# Reshaping a minibinder against a ribosome hibernation factor

A phenylalanine set among lysines and arginines marks a helical site on the ribosome hibernation-promoting factor of Skermanella, a member of the HPF/YfiA family. This protein was the target for a 65-residue minibinder. Nothing was tested at the bench: all structures and effects on binding were computed.

Target sequence: MKTPLKITFKNLDPSPALKARIGEKAAKLERFCEHIVACRVVVERPHGNRQQGNLYQVTVGMTVPGGELVADGVHEDAHAALRAAFDAAVRRLEDHVRRQRLDVKRHEPASHQTT

Starting binder: DEEEEDEKEWMKMFARMMIKYRYPDMSQKELIKRMKNIFRDDDRVDEYEPLLIEIYKKVKKELSQ

In silico complex, binder last:
Amino acid sequence: MKTPLKITFKNLDPSPALKARIGEKAAKLERFCEHIVACRVVVERPHGNRQQGNLYQVTVGMTVPGGELVADGVHEDAHAALRAAFDAAVRRLEDHVRRQRLDVKRHEPASHQTT
Amino acid sequence: DEEEEDEKEWMKMFARMMIKYRYPDMSQKELIKRMKNIFRDDDRVDEYEPLLIEIYKKVKKELSQ
Repeated sequence: MKTPLKITFKNLDPSPALKARIGEKAAKLERFCEHIVACRVVVERPHGNRQQGNLYQVTVGMTVPGGELVADGVHEDAHAALRAAFDAAVRRLEDHVRRQRLDVKRHEPASHQTT
Repeated sequence: DEEEEDEKEWMKMFARMMIKYRYPDMSQKELIKRMKNIFRDDDRVDEYEPLLIEIYKKVKKELSQ
């Protein structure tokens, strides 16, 4: 049994609309890449020393063989931050898939040349 | 800016990754089947097929360059 998705809201009230949208996007990622064994999403309003207290940061983490892929997005609108974070996550996944293809499939240039 | 436009962008990105990096010999029929499964929760998934055919042909043409 695998952990499908963990959603955390920091420094803001949980949003059913954001949860539903996160669930939809994460499910598509998992269905696309069966190697993703866990996905975590953090939606937060950073606090501390910032001047704009109405920014949202969304972080998407995907656990895959060999490590974790992490991406984020920041925006004044929570849905836009979510979109940006997940778009960046897909780009991280593309880089991961491309590297695996290049590393694994072609590495025996002279195995049949013995005569 | 619509959620529908967001889904179309993701369809393009996923299809490109499948054909270019995961399954370079994948048929058009197989791409459509896999993509409909990924997006199966969308109410309009049956309307995606013309777009997926267009994406398949475009990616295959790019790979032949």

That phenylalanine, target F32, met binder F14, M17 and M18 from helix 1 and I38 from helix 2. Nearby, acidic binder residues paired with target R21, K25, K28 and R31. Each variant was made from, and compared with, the best binder so far, called the incumbent.

## Y21D and I38Q

Y21D and I38Q greatly weakened predicted binding. Binder Y21, in helix 1, had rested against target E94, V97 and R98, while I38 had covered target K28, R31 and F32. The variant could not be placed reliably on the target. Losing nonpolar surface on both helices was a plausible cause, though neither change was tested alone.

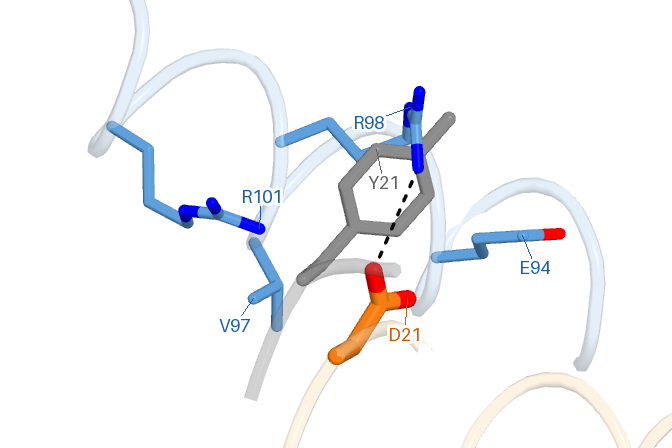
Y21D beside target E94, V97, R98 and R101, with the old side chain gray, the new one orange and target residues blue. The close-ups each come from a single predicted structure, whose polar contacts are dashed; the discussion ignores those that don't recur across predictions.

## E3L, E7F and R40E

These changes were predicted to disfavor complex formation. In helix 1, binder E7 had formed salt bridges with target R21 and K28, and E3 had grazed R21; neither hydrophobic replacement found a lasting partner. In the loop, R40E removed a like-charge approach to target R31 but formed no salt bridge with it. Binder D42 also lost its bridge to target K28.

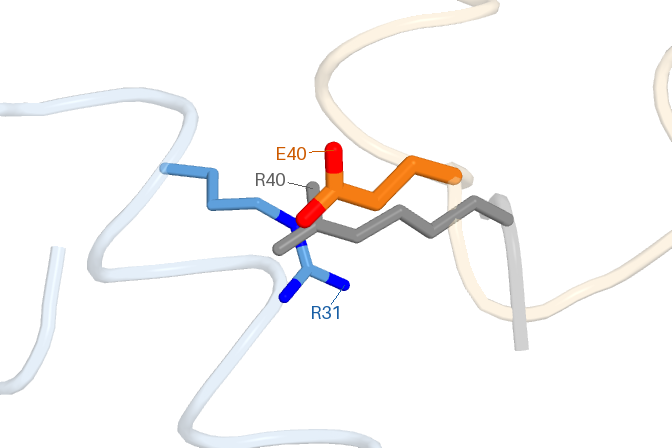
R40E beside target R31.

## E7Y, M18I, R22I and F39D

Compared with the incumbent, this set produced much looser modelled binding, with no dependable docking. Besides removing the charge of E7, it altered M18, which had touched target F32, and R22, which had hydrogen-bonded to that residue's backbone. In helix 2, F39 gave up a ring that had lain against target K28. Any of these could have contributed.

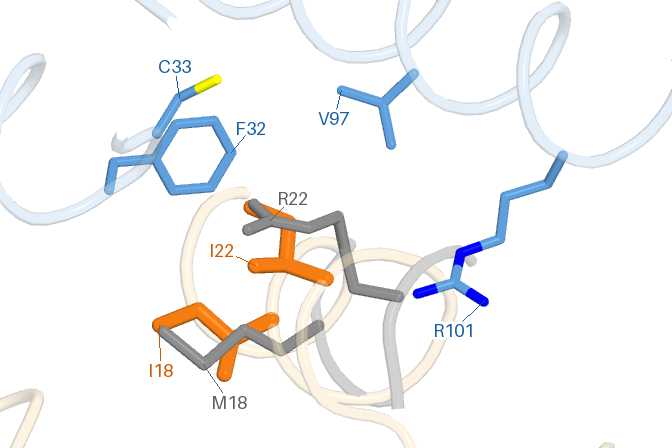
R22I and M18I with target F32, C33, V97 and R101.

## I38M and F39R

The computed result for this pair was a large loss. Both helix 2 residues had leaned on target K28, with I38 also reaching R31 and F32. No trustworthy complex emerged to explain the loss, but arginine would bring positive charge to an already basic patch, and flexible methionine might fit less snugly than branched isoleucine.

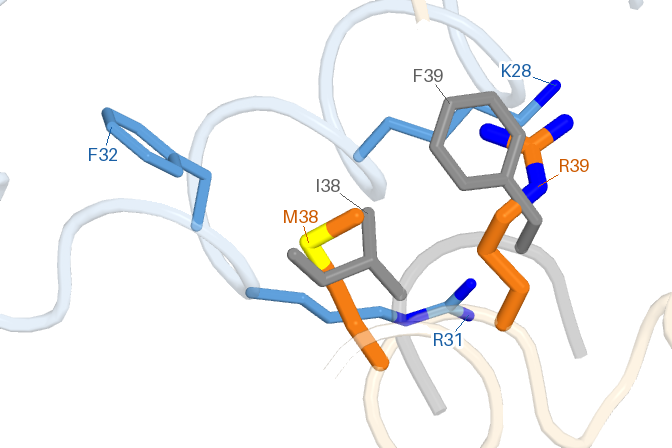
I38M and F39R, laid onto the incumbent's pose, with target K28, R31 and F32.

## M17F, P24G and R40Y

With these changes, binding was expected to fall far below the incumbent's. Binder F17 kept methionine's contacts with target F32 and E94 and added L93 and V97. In the loops, Y40 hydrogen-bonded to target R31, while G24 lost proline's faint touch on target R101.

However, binder Y21 and R22 both lost target V97, and the D42 salt bridge disappeared. The new ring may have crowded its neighbors, and glycine may have loosened its loop.

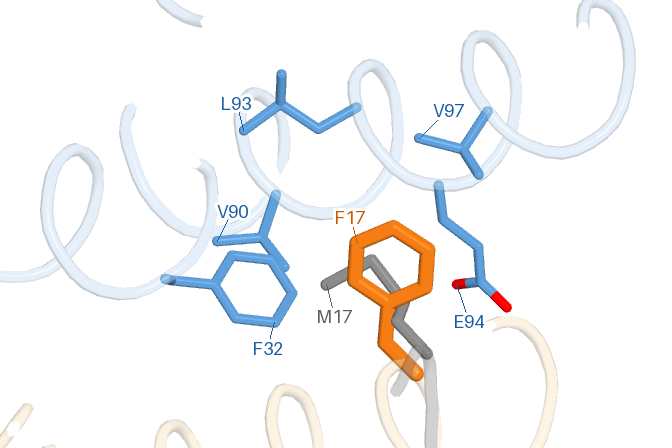
M17F among target F32, V90, L93, E94 and V97.

## F14T and I38S

F14T and I38S sharply weakened modelled binding and left the binder's placement uncertain. Binder F14 had sat among target K28, L29, F32 and V90, sharing K28 and F32 with I38. Small hydroxyl-bearing side chains probably covered this largely nonpolar surface poorly.

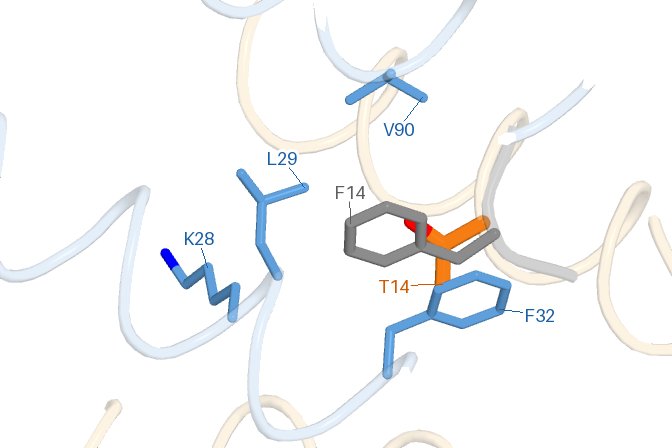
F14T, superimposed on the incumbent's pose, with target K28, L29, F32 and V90.

## E7A, K20Y and I38A

Together, these changes greatly reduced predicted affinity, and no reliable arrangement was found. Alanine could supply neither the charge of E7 nor the bulk of I38 against target F32. Binder K20, late in helix 1, had made a backbone hydrogen bond with target R101, so the effect of exchanging its side chain was harder to judge.

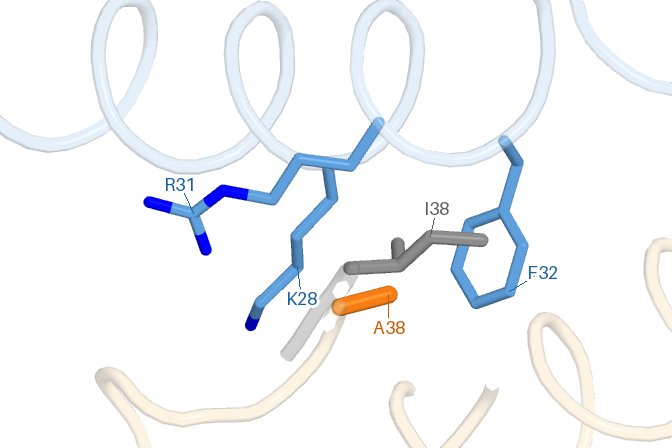
I38A with target K28, R31 and F32.

## E7Q, F39V and D42Y

This combination was predicted to strongly disfavor the complex. All the original residues had engaged target K28: E7 and loop residue D42 through salt bridges, F39 through packing. Lysine offers both a charged tip and a hydrocarbon stem, and the changes plausibly weakened recognition of both, although the modelled complex was too uncertain to confirm this.

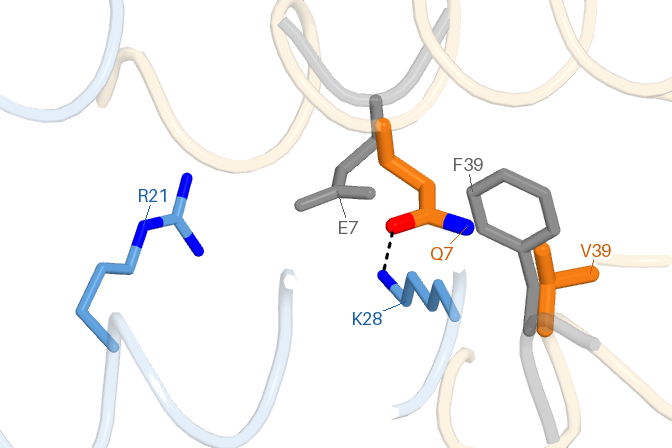
E7Q and F39V with target R21 and K28.

## Y21E, R22Y and D41S

Relative to the incumbent, these changes gave far looser computed binding. Binder E21 gained salt bridges to target R98 and R101, but lost V97 and sat close to the negative E94. Binder Y22 lay against target F32 and V97 without arginine's hydrogen bond. In the loop, D41S removed a salt bridge to target R31. The new charge pairs apparently did not repay these costs.

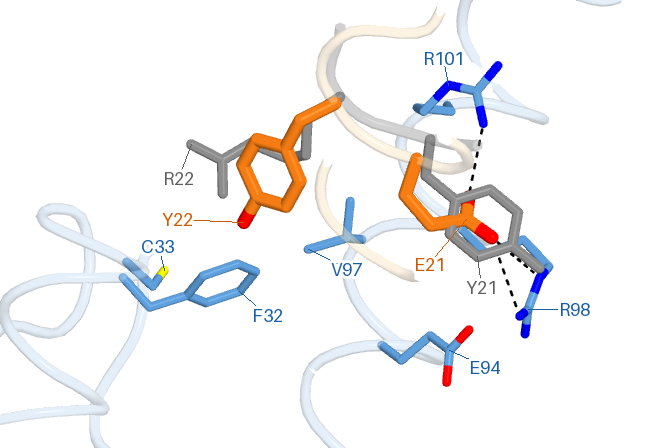
Y21E and R22Y with target F32, E94, V97, R98 and R101.

## D6E, W10F and M17F

The prediction for these helix 1 changes was a large loss. Binder E6 kept its bridges to target R21 and K25 and added R83. F10 lost tryptophan's contact with target L29 and its hydrogen bond to D87. F17 again reached target L93 and V97 as binder R22 lost V97, a repetition that suggested crowding without isolating it.

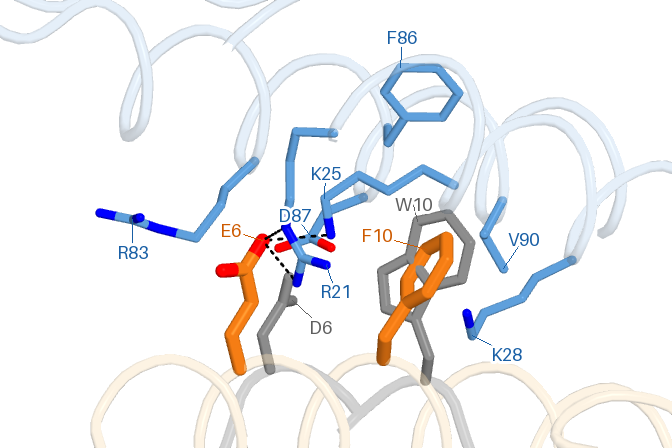
W10F and D6E with target R21, K25, K28, R83, F86, D87 and V90.

## E3I, D6L, M17I and D42S

Binding was expected to decrease with this set. Binder I3 settled against target R21, and I17 added target V97 to methionine's contacts. However, D6L gave up salt bridges to target R21 and K25, D42S gave up the bridge to K28, and binder F14 also slipped from K28. Lost charge pairing probably outweighed the added packing.

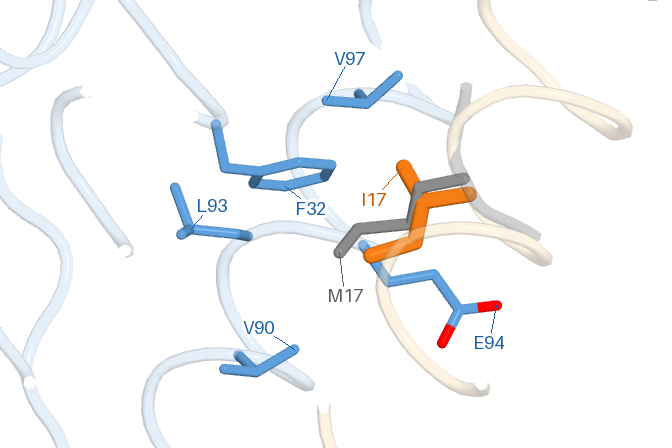
M17I among target F32, V90, L93, E94 and V97.

## Y21Q, R22L and F39Y

These changes weakened predicted binding. Binder Q21 kept target E94 and gained a backbone hydrogen bond with R101, but lost V97 and R98. L22 traded hydrogen bonding for packing at target F32. Y39 preserved the ring contact with target K28, although the D42 bridge disappeared. The missing ring at position 21 was one plausible cause.

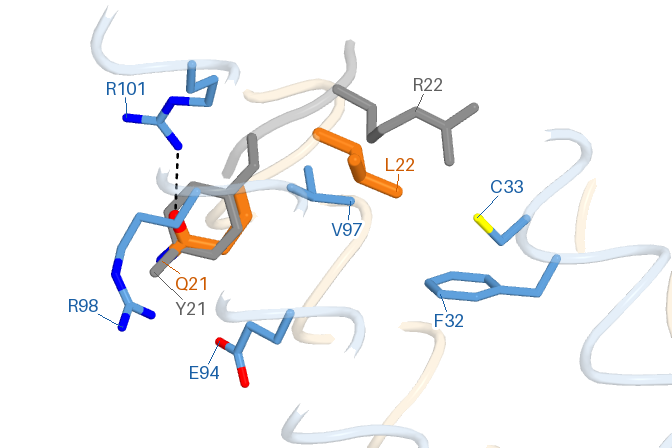
Y21Q and R22L with target F32, E94, V97, R98 and R101.

## E7D and E9R

E7D and E9R strengthened predicted binding, and this variant became the incumbent. In helix 1, E9 had lacked a steady partner, whereas R9 formed a salt bridge with target D87, despite lying near R83. The shorter D7 kept target K28, while binder E3 took over the bridge to R21.

Binder D6 no longer approached the like-charged target D87, and D42 lost its bridge, which was therefore dispensable here. Better charge matching may explain the gain, but neither change could be credited alone.

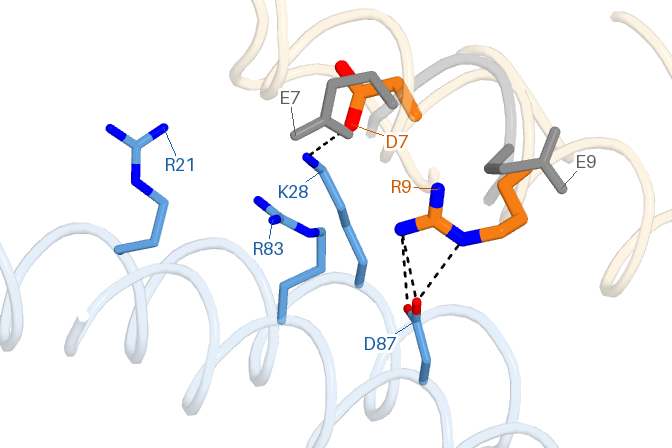
E7D and E9R with target R21, K28, R83 and D87.

## K20R and R40Y

This pair was computed to disfavor complex formation. Binder position 20 had no persistent target contact in either the new incumbent or the variant. Y40 stayed against target R31 and removed the like-charge approach, which might have been expected to help. The contacts did not explain the loss.

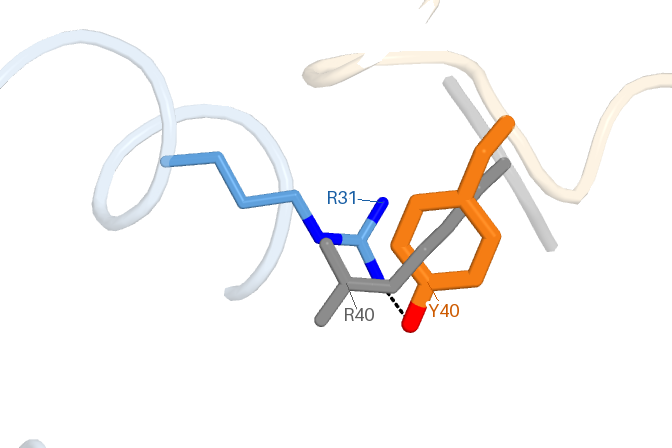
R40Y beside target R31.

## W10M, F14L and E54D

Against the incumbent, these changes produced tighter modelled binding, and all were carried forward. Binder M10 retained target K25, K28 and L29 but gave up F86, V90 and the D87 hydrogen bond. L14 retained target L29 and F32, leaving K28 and V90. Position 54, in helix 3, had no steady contact before or after.

Elsewhere, binder M17 gained target L93, Y21 regained target E94, and D42 recovered its bridge to target K28. Smaller side chains that remained hydrophobic may have let the binder seat better as a whole.

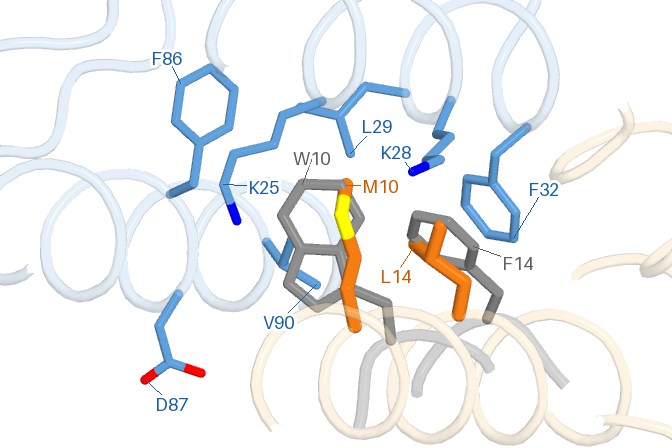
W10M and F14L with target K25, K28, L29, F32, F86, D87 and V90.

## D1S, M17I, R22M and M26I

The predicted result was a gain, and this variant replaced the incumbent. Binder I17 exchanged target L93 for V97 while keeping F32 and E94. M22 gave up arginine's hydrogen bond and lay against target F32 and V97. Loop positions 1 and 26 had no lasting target partners in either form.

Binder L14 gained target V90, while E3 lost its salt bridge and Y21 lost target V97. More continuous nonpolar cover around F32 may have helped. M17I had also appeared in a losing variant, a reminder that a group's outcome does not establish the worth of each member.

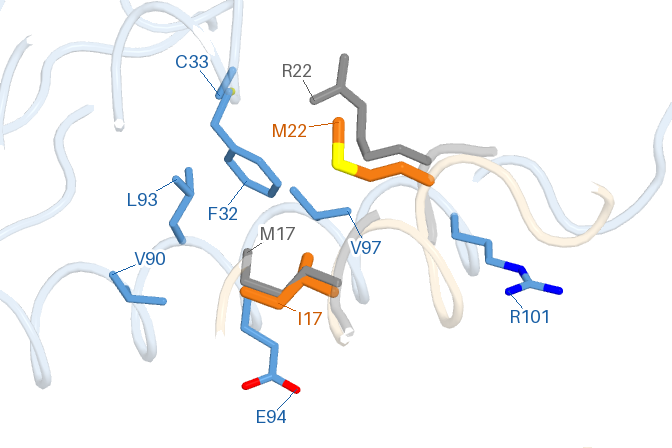
M17I and R22M with target F32, V90, L93, E94 and V97.

## The resulting binder

This last variant was the best overall, with predicted binding far stronger than at the start. It carried D1S, E7D, E9R, W10M, F14L, M17I, R22M, M26I and E54D.

Final binder: SEEEEDDKRMMKMLARIMIKYMYPDISQKELIKRMKNIFRDDDRVDEYEPLLIDIYKKVKKELSQ

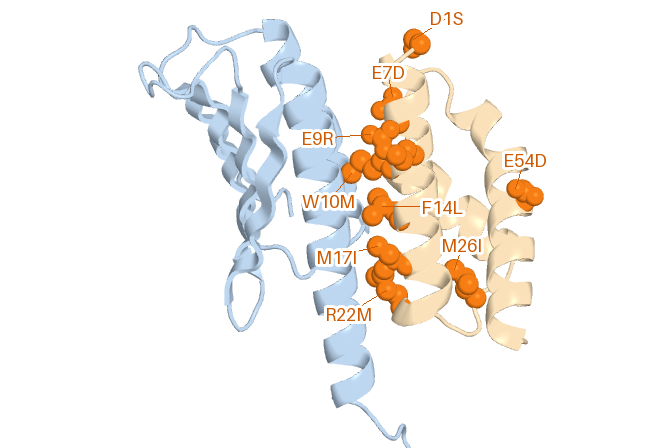
The whole final complex, with the target pale blue, the binder pale orange and side chains that differ from the start as orange spheres.

## What the target wants

Because changes always came in groups, preferences at single positions remained inferences. The predictions favored an aliphatic face on binder helix 1, with M10, M13, L14, I17, M18 and M22 covering target L29, F32, V90 and V97. They also favored keeping binder Y21 against target E94 and R98, branched I38 beside target F32, and an aromatic ring at 39 against target K28.

Around this core, they favored complementary charge: acids at binder 6 and 7 for target R21, K25 and K28, binder D41 for target R31, and binder R9 for target D87. Binder E2 and D42 added bridges to target R83 and K28, respectively.

The changes to avoid were those seen only in predicted losses, notably phenylalanine at 17, a small polar residue at 14, a nonaromatic residue at 39, removal of the acids at 6, 7, 41 or 42, and the replacements tried for Y21, I38 and R40.